Interviewer: Our target is an AraC-family transcriptional regulator from Yersinia, possibly one domain of it: MAAELALSERTFLRHFCAATGQTPKIWLQHERMHKAKALLERDQINIAGIAEYCGFQTIEGFRNAFRQIVGITPAVYRRQFKYN

The starting nanobody, numbered sequentially, is: QVQLVESGGGLVQAGGSLRLSCAASGNYSDFHIMGWYRQTPGSQRELVATILSFGGSGAGNTNYVDSVKGRFTISGDNAKNTVYLQMSSLKPEDTAVYYCNLVFRDYSTGLFYSYWGQGTQVTVSS

A model of the two together, with the target as the first chain:
């Protein structure tokens, strides 16, 4: 009975807000940071390009959002991934 | 496929403590919601506590139903893919089957998934 259940995006967002007490905007920010983390791990795209691809208008805006959500800067994250 | 295995339930006296564990296995994203819900017979599952994980070592955002605030603490150990519910100052009203839940987006398909464990019984005697 623990079977998976695929959810529509609308159903998921309703669940996200109810379960976490947060807004859909917060979900979107986490989605952007997930995308950013994946790109940083690939070591093919510079940080400015990643910021633009993820929808940020400035590198500084990207760095600040990434630090707030991930806890370290994009540059530090990329370096730690390479070592690990 | 994701599997969730709850443990730590049992019988405890009112005022006592229990620690529930939920171990997740399988393939799921590092950005996910894990949490605990509880259910008594004839009722809908009630949210108890959730933790929003983003992966890595950082603490996730937590949320609690009002009736457990200050008594229950949810925490995660991403290295072990495990979420805990520390329950203190337990009351007979906390008696229920406790279910672990994991919700995430599978980025390979773009679909959103919700998985449930089989549940663990918590019984608080007066």
């Amino acid at each position: 009975m623990a079977a998976e259940l695929a959810l529509s995006e609308r159903t998921f967002l309703r669940h996200f807000c109810a379960a976490t007490g947060q807004t859909p905007k917060i979900w979107l920010q986490h989605e952007r940071m997930h995308k950013a983390k994946a790109l940083l791990e690939r070591d093919q795209i510079n940080i400015a390009g990643i910021a633009e691809y993820c929808g940020f208008q400035t590198i500084e805006g990207f760095r600040n959002a990434f630090r707030q959500i991930v806890g370290i800067t994009p540059a530090v994250y990329r370096r730690q991934f390479k070592y690990n | 496929q994701v599997q969730l295995v709850e443990s730590g339930g049992g019988l405890v006296q009112a005022g006592g403590s229990l620690r529930l564990s939920c171990a997740a296995s399988g393939n799921y994203s590092d950005f996910h919601i894990m949490g605990w819900y509880r259910q008594t017979p004839g009722s809908q599952r009630e949210l108890v506590a959730t933790i929003l994980s983003f992966g890595g070592s950082g603490a996730g955002n937590t949320n609690y139903v009002d009736s457990v605030k200050g008594r229950f603490t949810i925490s995660g150990d991403n290295a072990k893919n495990t979420v805990y519910l520390q329950m203190s100052s337990l009351k007979p009203e906390d008696t229920a089957v406790y279910y672990c839940n994991l919700v995430f987006r599978d980025y390979s398909t773009g679909l959103f998934y919700s998985y449930w464990g089989q549940g663990t019984q918590v019984t608080v005697s007066s």

How does it sit?

Designer: CDR3 pairs with the backbone of target Leu5 and Leu7. CDR1 and CDR2 cover helices bearing Phe16, Trp27 and His30, while binder Asp30 and Arg105 form salt bridges with target Lys37 and Glu31. All structures and outcomes here are computed, with no binding measured.

Interviewer: The first candidate is Y107R/Y115F. Binder Tyr107 hydrogen-bonds to target Glu31 and touches His34; Tyr115 rests on target Glu4. How does it stack up against the start, our first parent?

Designer: Behind it in predicted binding. Arg107 gains a salt bridge with Glu31, but Phe115 loses Glu4. Either mutation could be responsible.

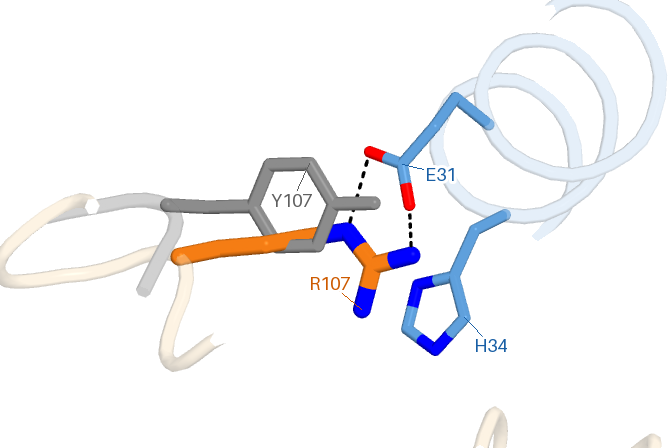
Y107R beside target Glu31 and His34, with the old side chain gray, the new orange and target residues blue. Throughout, dashed lines are the polar contacts of just the one model drawn; only those that persist from model to model count as bonds in the text.

Interviewer: In F31L/R105Y/Y107P/S114E, Phe31 leaves target Trp27 and His30, Arg105 and Tyr107 leave Glu31, and Ser114's backbone partner is Leu5. Better, worse or the same?

Designer: Far worse, the model predicts, with no reliable placement. Removing both polar partners of Glu31 may contribute.

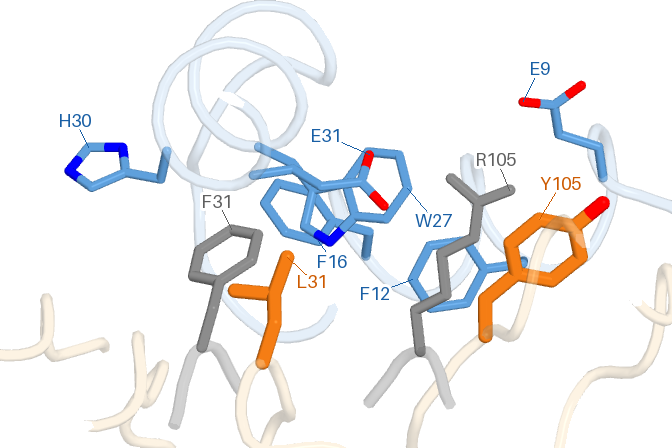
F31L/R105Y near target Trp27, His30 and Glu31.

Interviewer: Y107F/F112K changes Tyr107 again, plus Phe112, which nestles among target Leu7, Glu9, Phe12 and Trp27. Would that raise or lower predicted binding?

Designer: Lower it sharply, by prediction, leaving the pose uncertain. Lysine's charge probably suits that largely hydrophobic pocket poorly.

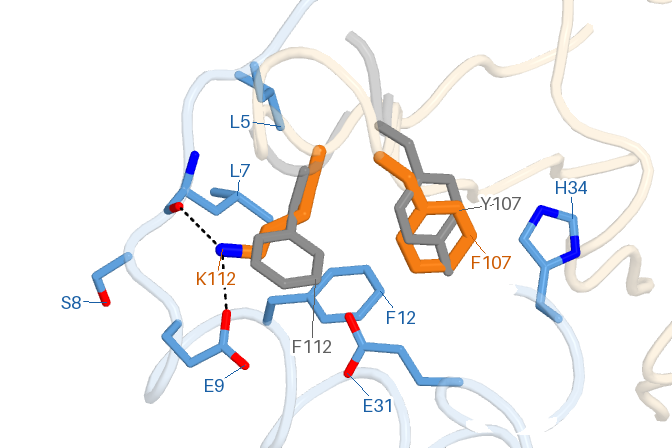
F112K/Y107F near target Leu7, Phe12 and Glu31.

Interviewer: What verdict for F54V/G55S/N101F? Phe54 lies against target His30 and Ile69, Gly55 grazes Lys37, and Asn101 grazes His15.

Designer: Unfavourable; predicted binding drops, and no dependable pose emerges. Valine may be too short, but the mutations can't be separated.

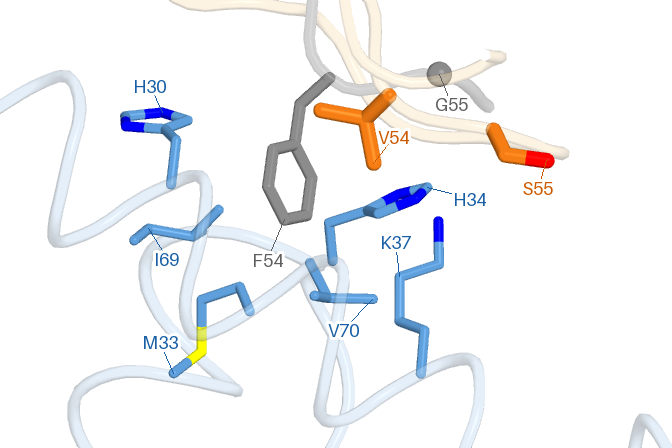
F54V/G55S near target His30, Lys37 and Ile69.

Interviewer: T50W/F112S replaces the same Phe112 and Thr50, which hydrogen-bonds to target Ala19's backbone. How does it compare?

Designer: Far behind in the prediction, without a settled pose. Serine likely underfills the pocket, and tryptophan may crowd Ala19.

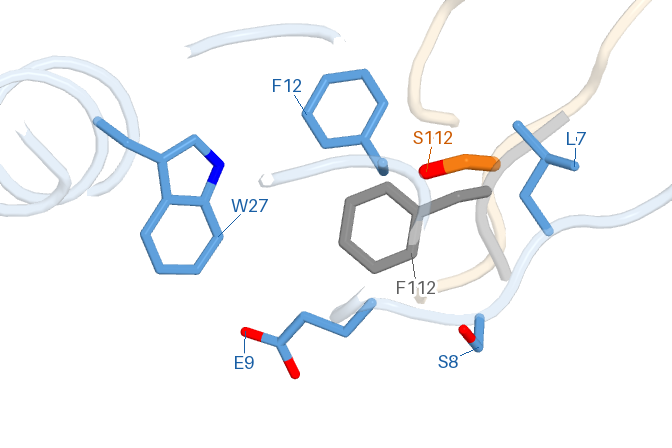
F112S near target Leu7, Phe12 and Trp27.

Interviewer: F31L/Y107R alters the residues facing target Trp27 and His30, and Glu31 and His34, respectively. Better, worse or the same?

Designer: About the same predicted binding, so the parent stays. Arg107 only brushes target Ala38, while Leu31 extends to Glu31 and His34, perhaps compensating.

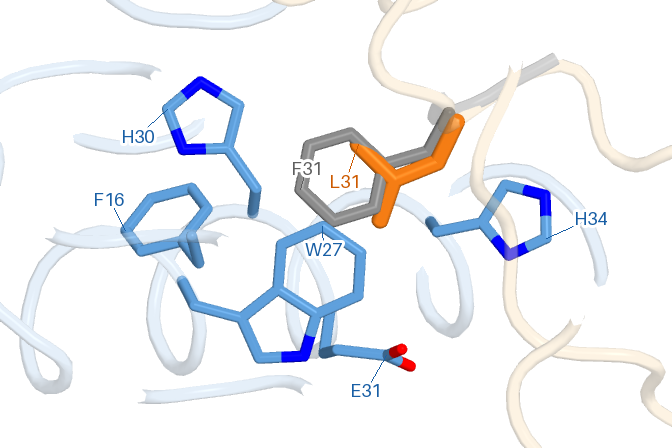
F31L among target Trp27, His30, Glu31 and His34.

Interviewer: Would Y107F alone, removing the hydroxyl that bonds to target Glu31, be expected to raise or lower binding?

Designer: Lower it, the model predicts. The ring still touches Glu31 and His34, and binder Ser29 and Asp30 gain hydrogen bonds to His34, yet the hydroxyl seems useful in this parent. The milder drop suggests F112K added to the earlier damage.

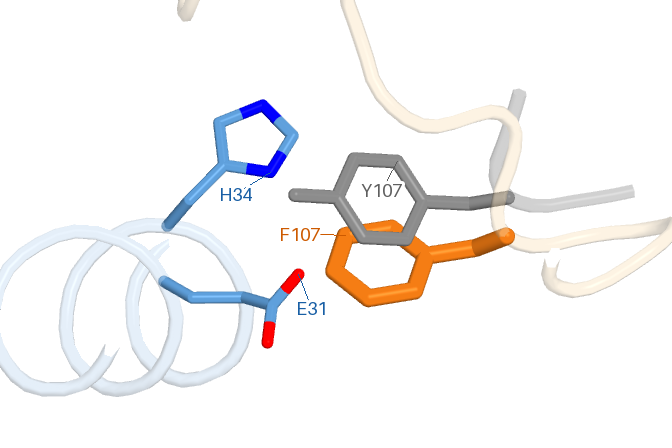
Y107F beside target Glu31 and His34.

Interviewer: Your verdict on F112I/Y115N, replacing the ring by target Phe12 and the one on Glu4?

Designer: Neutral; predicted binding is flat. Ile112 keeps the Leu7 backbone bond and Phe12 contact, Asn115 lets go, and binder Arg105 gains a salt bridge with target Glu9. Hydrophobic character may matter more at 112 than aromaticity.

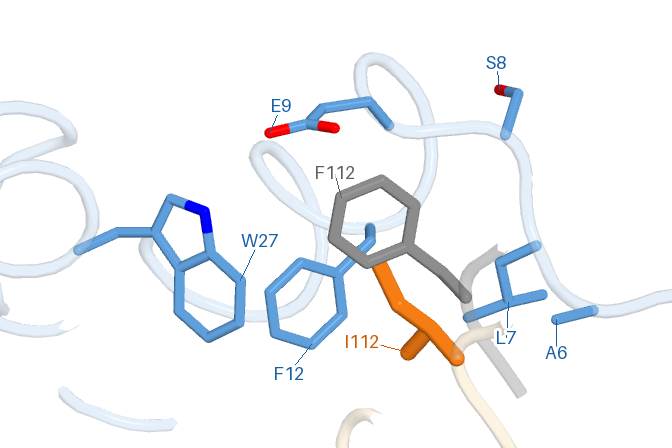
F112I near target Leu7, Phe12 and Trp27.

Interviewer: How does Y115W, enlarging the ring on target Glu4, stack up?

Designer: Roughly level in the model. Tryptophan also reaches target Ala2 and Ala3, but covering more of this loop apparently adds little.

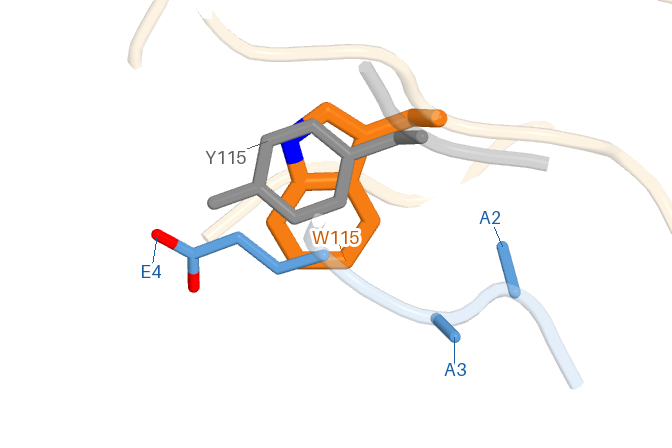
Y115W beside target Ala2, Ala3 and Glu4.

Interviewer: And Y115T, shrinking that same Glu4 contact: better, worse or the same?

Designer: Better predicted binding, making it the new parent. Thr115 retains Glu4, binder Val2 gains a backbone hydrogen bond to it, and Ser114 meets target Leu7. Threonine favors extended backbones, which may help the strands pair.

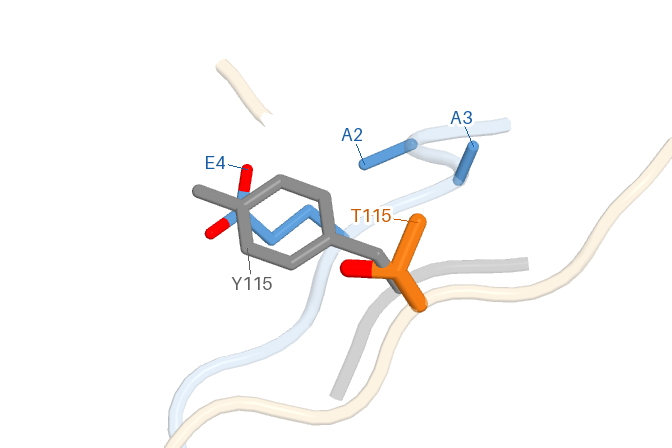
Y115T beside target Ala2, Ala3 and Glu4.

Interviewer: Next is F31L/F54W/F104Y/S114M. Here Phe31 touches target Phe16, Trp27 and His30; Phe54 touches His30; Phe104 skims Glu4; and Ser114 meets Leu5 and Leu7. Would predicted binding rise or fall?

Designer: It is expected to rise, and all four carry forward. Leu31 trades Phe16 for Glu31 and His34, Trp54 spreads across target Met33, His34, Lys37, Ile69 and Val70, Tyr104 hydrogen-bonds to Glu4, and Met114 adds His15. Together they seem to outweigh losing binder Asp30's salt bridge.

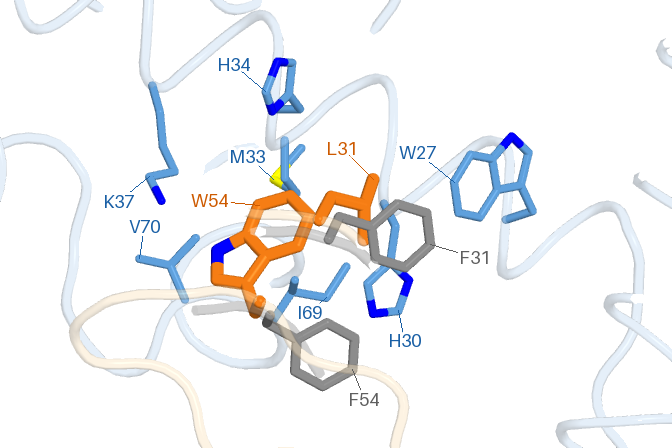
F54W/F31L near target Trp27, His30, Met33 and Ile69.

Interviewer: What verdict for I33V/T50S? Ile33 contacts target Phe12, Phe16 and Thr20; Thr50 bonds to Ala19.

Designer: Favourable; computed binding goes up, and this becomes the parent. Val33 gives up Phe12, Ser50 keeps the bond, and binder Tyr37 and Asn101 gain hydrogen bonds to target His15. Smaller side chains may let that helix settle closer.

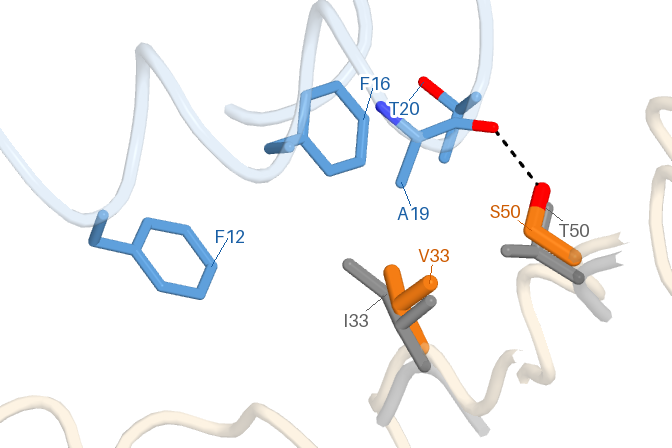
I33V/T50S against target Phe12, Phe16, Ala19 and Thr20.

Interviewer: N101F/Y107T replaces hydrogen-bond partners of target His15 and Glu31. How does it compare?

Designer: Far behind in predicted binding. Phe101 touches target Ala19 instead, Thr107 has no lasting partner, and binder Tyr37 loses His15 too. Losing polar anchors on two helices probably costs it.

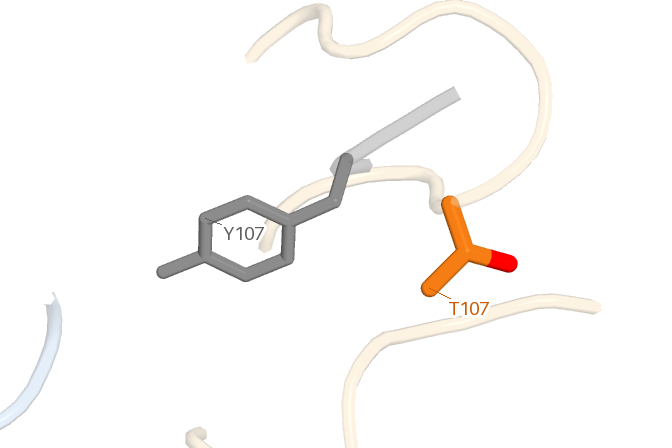
Y107T, with the old binder laid onto the new pose and no target residue close enough to draw.

Interviewer: Consider W54M/V103I/Y113L. Trp54 now contacts target His30, Ile69 and Val70; Val103 contacts Phe12 and His15; Tyr113 contacts Glu4 and Ala6. Better, worse or the same?

Designer: Better, by prediction, so it takes over as parent. Met54 runs along target His30, Met33, His34 and Lys37, regaining a backbone hydrogen bond to Lys37. Ile103 reaches Phe12 and Phe16, and Leu113 keeps both partners. Aliphatic chains may fit more snugly, though none earns individual credit.

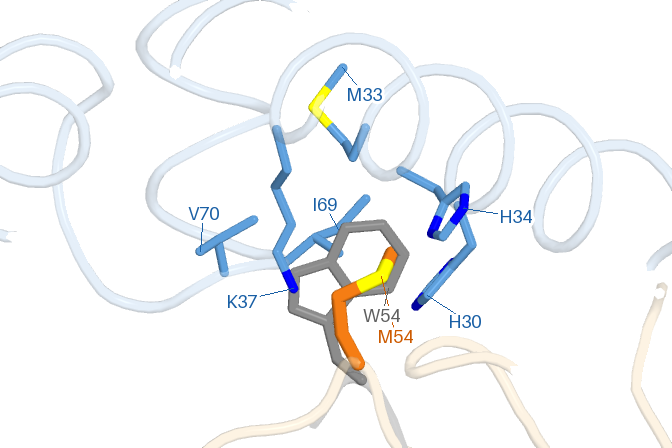
W54M near target His30, Met33, His34 and Lys37.

Interviewer: Would S50D/Y104W/L113T/T115G raise or lower computed binding? Ser50 bonds to target Ala19, the other three touch Glu4, and Leu113 also touches Ala6.

Designer: Lower it greatly, the model suggests. Asp50 loses the hydrogen bond, plausibly because a carboxylate can't donate to a carbonyl. Trp104 and Thr113 only skim target Phe12 and Leu5, respectively, and Gly115 makes no stable contact, so all three abandon Glu4.

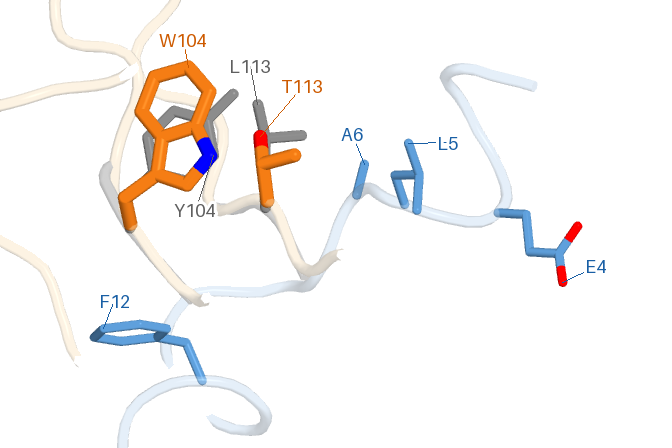
L113T/Y104W near target Glu4, Leu5, Ala6 and Phe12.

Interviewer: Your verdict on V33I/R105Y/M114A? Val33 sits on target Phe16 and Thr20, Arg105 pairs with Glu31, and Met114 lies along Leu5 and Leu7.

Designer: Strongly unfavourable for predicted binding, with no trustworthy pose. Both candidates containing R105Y fare this way, which implicates the salt bridge without isolating it.

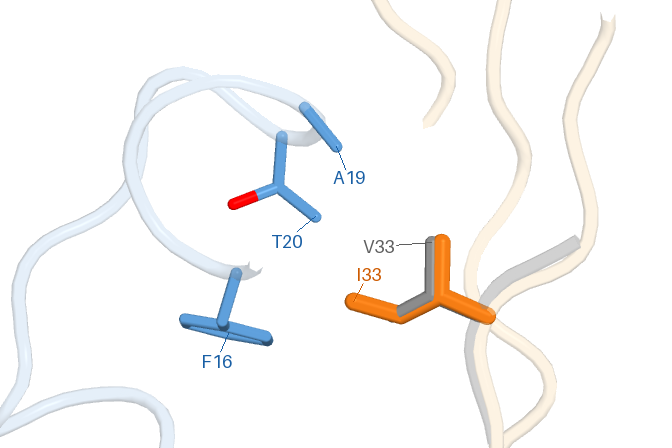
V33I near target Phe16, Ala19 and Thr20, with the variant laid onto the earlier design's pose.

Interviewer: How does V33I/L52Y stack up? Besides that Val33, it replaces Leu52, which touches target Phe16 and His30.

Designer: Behind the parent, as modelled. Ile33 keeps the same partners, and Tyr52 adds target Thr20, Trp27 and a hydrogen bond to His30. However, binder Asp30 loses its salt bridge and Met54 loses Met33 and His34, so the added bulk may displace neighbours.

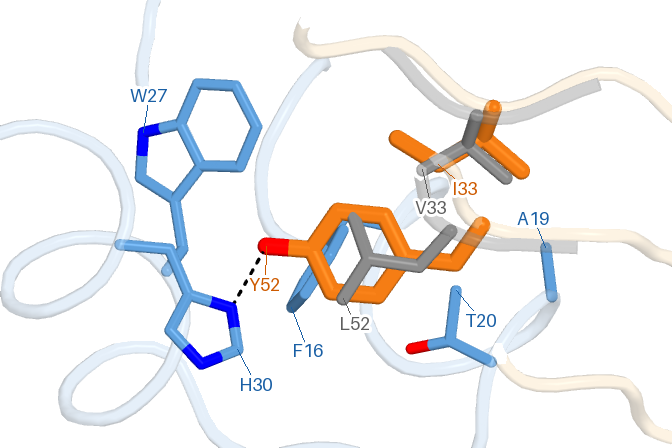
V33I/L52Y among target Phe16, Thr20, Trp27 and His30.

Interviewer: Which design comes out best?

Designer: The one carrying F31L/I33V/T50S/F54M/V103I/F104Y/Y113L/S114M/Y115T, with a confidently modelled interface and far better predicted binding than the start: QVQLVESGGGLVQAGGSLRLSCAASGNYSDLHVMGWYRQTPGSQRELVASILSMGGSGAGNTNYVDSVKGRFTISGDNAKNTVYLQMSSLKPEDTAVYYCNLIYRDYSTGLFLMTWGQGTQVTVSS

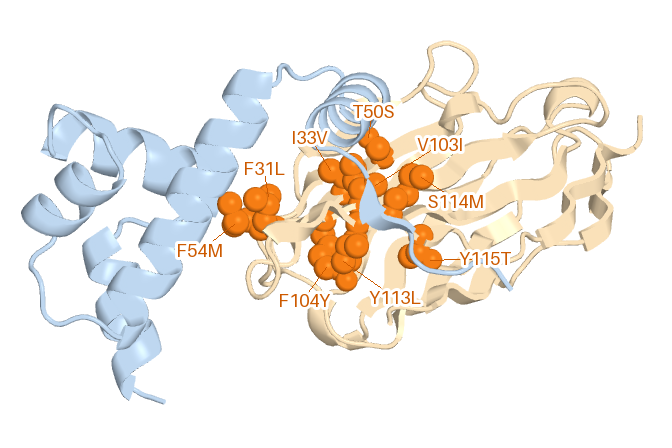
The final complex, target pale blue and binder pale orange, with side chains that differ from the start as orange spheres.

Interviewer: What does this target want from a binder?

Designer: The predictions favor backbone pairing from binder positions 112 and 114 to target Leu7 and Leu5, with a hydrophobic side chain at 112 and threonine at 115. They favor aliphatic residues at 31, 33, 52, 54 and 103 against the helices, and a small hydroxyl at 50 for target Ala19. For polar anchors, they favor binder Arg105 and Tyr107 at target Glu31, and Tyr104 at Glu4.

They argue against lysine or serine at 112, stripping Glu31 of its partners, phenylalanine at 101, and extra bulk around 33, 50 and 52, though most of those mutations appear only in combination.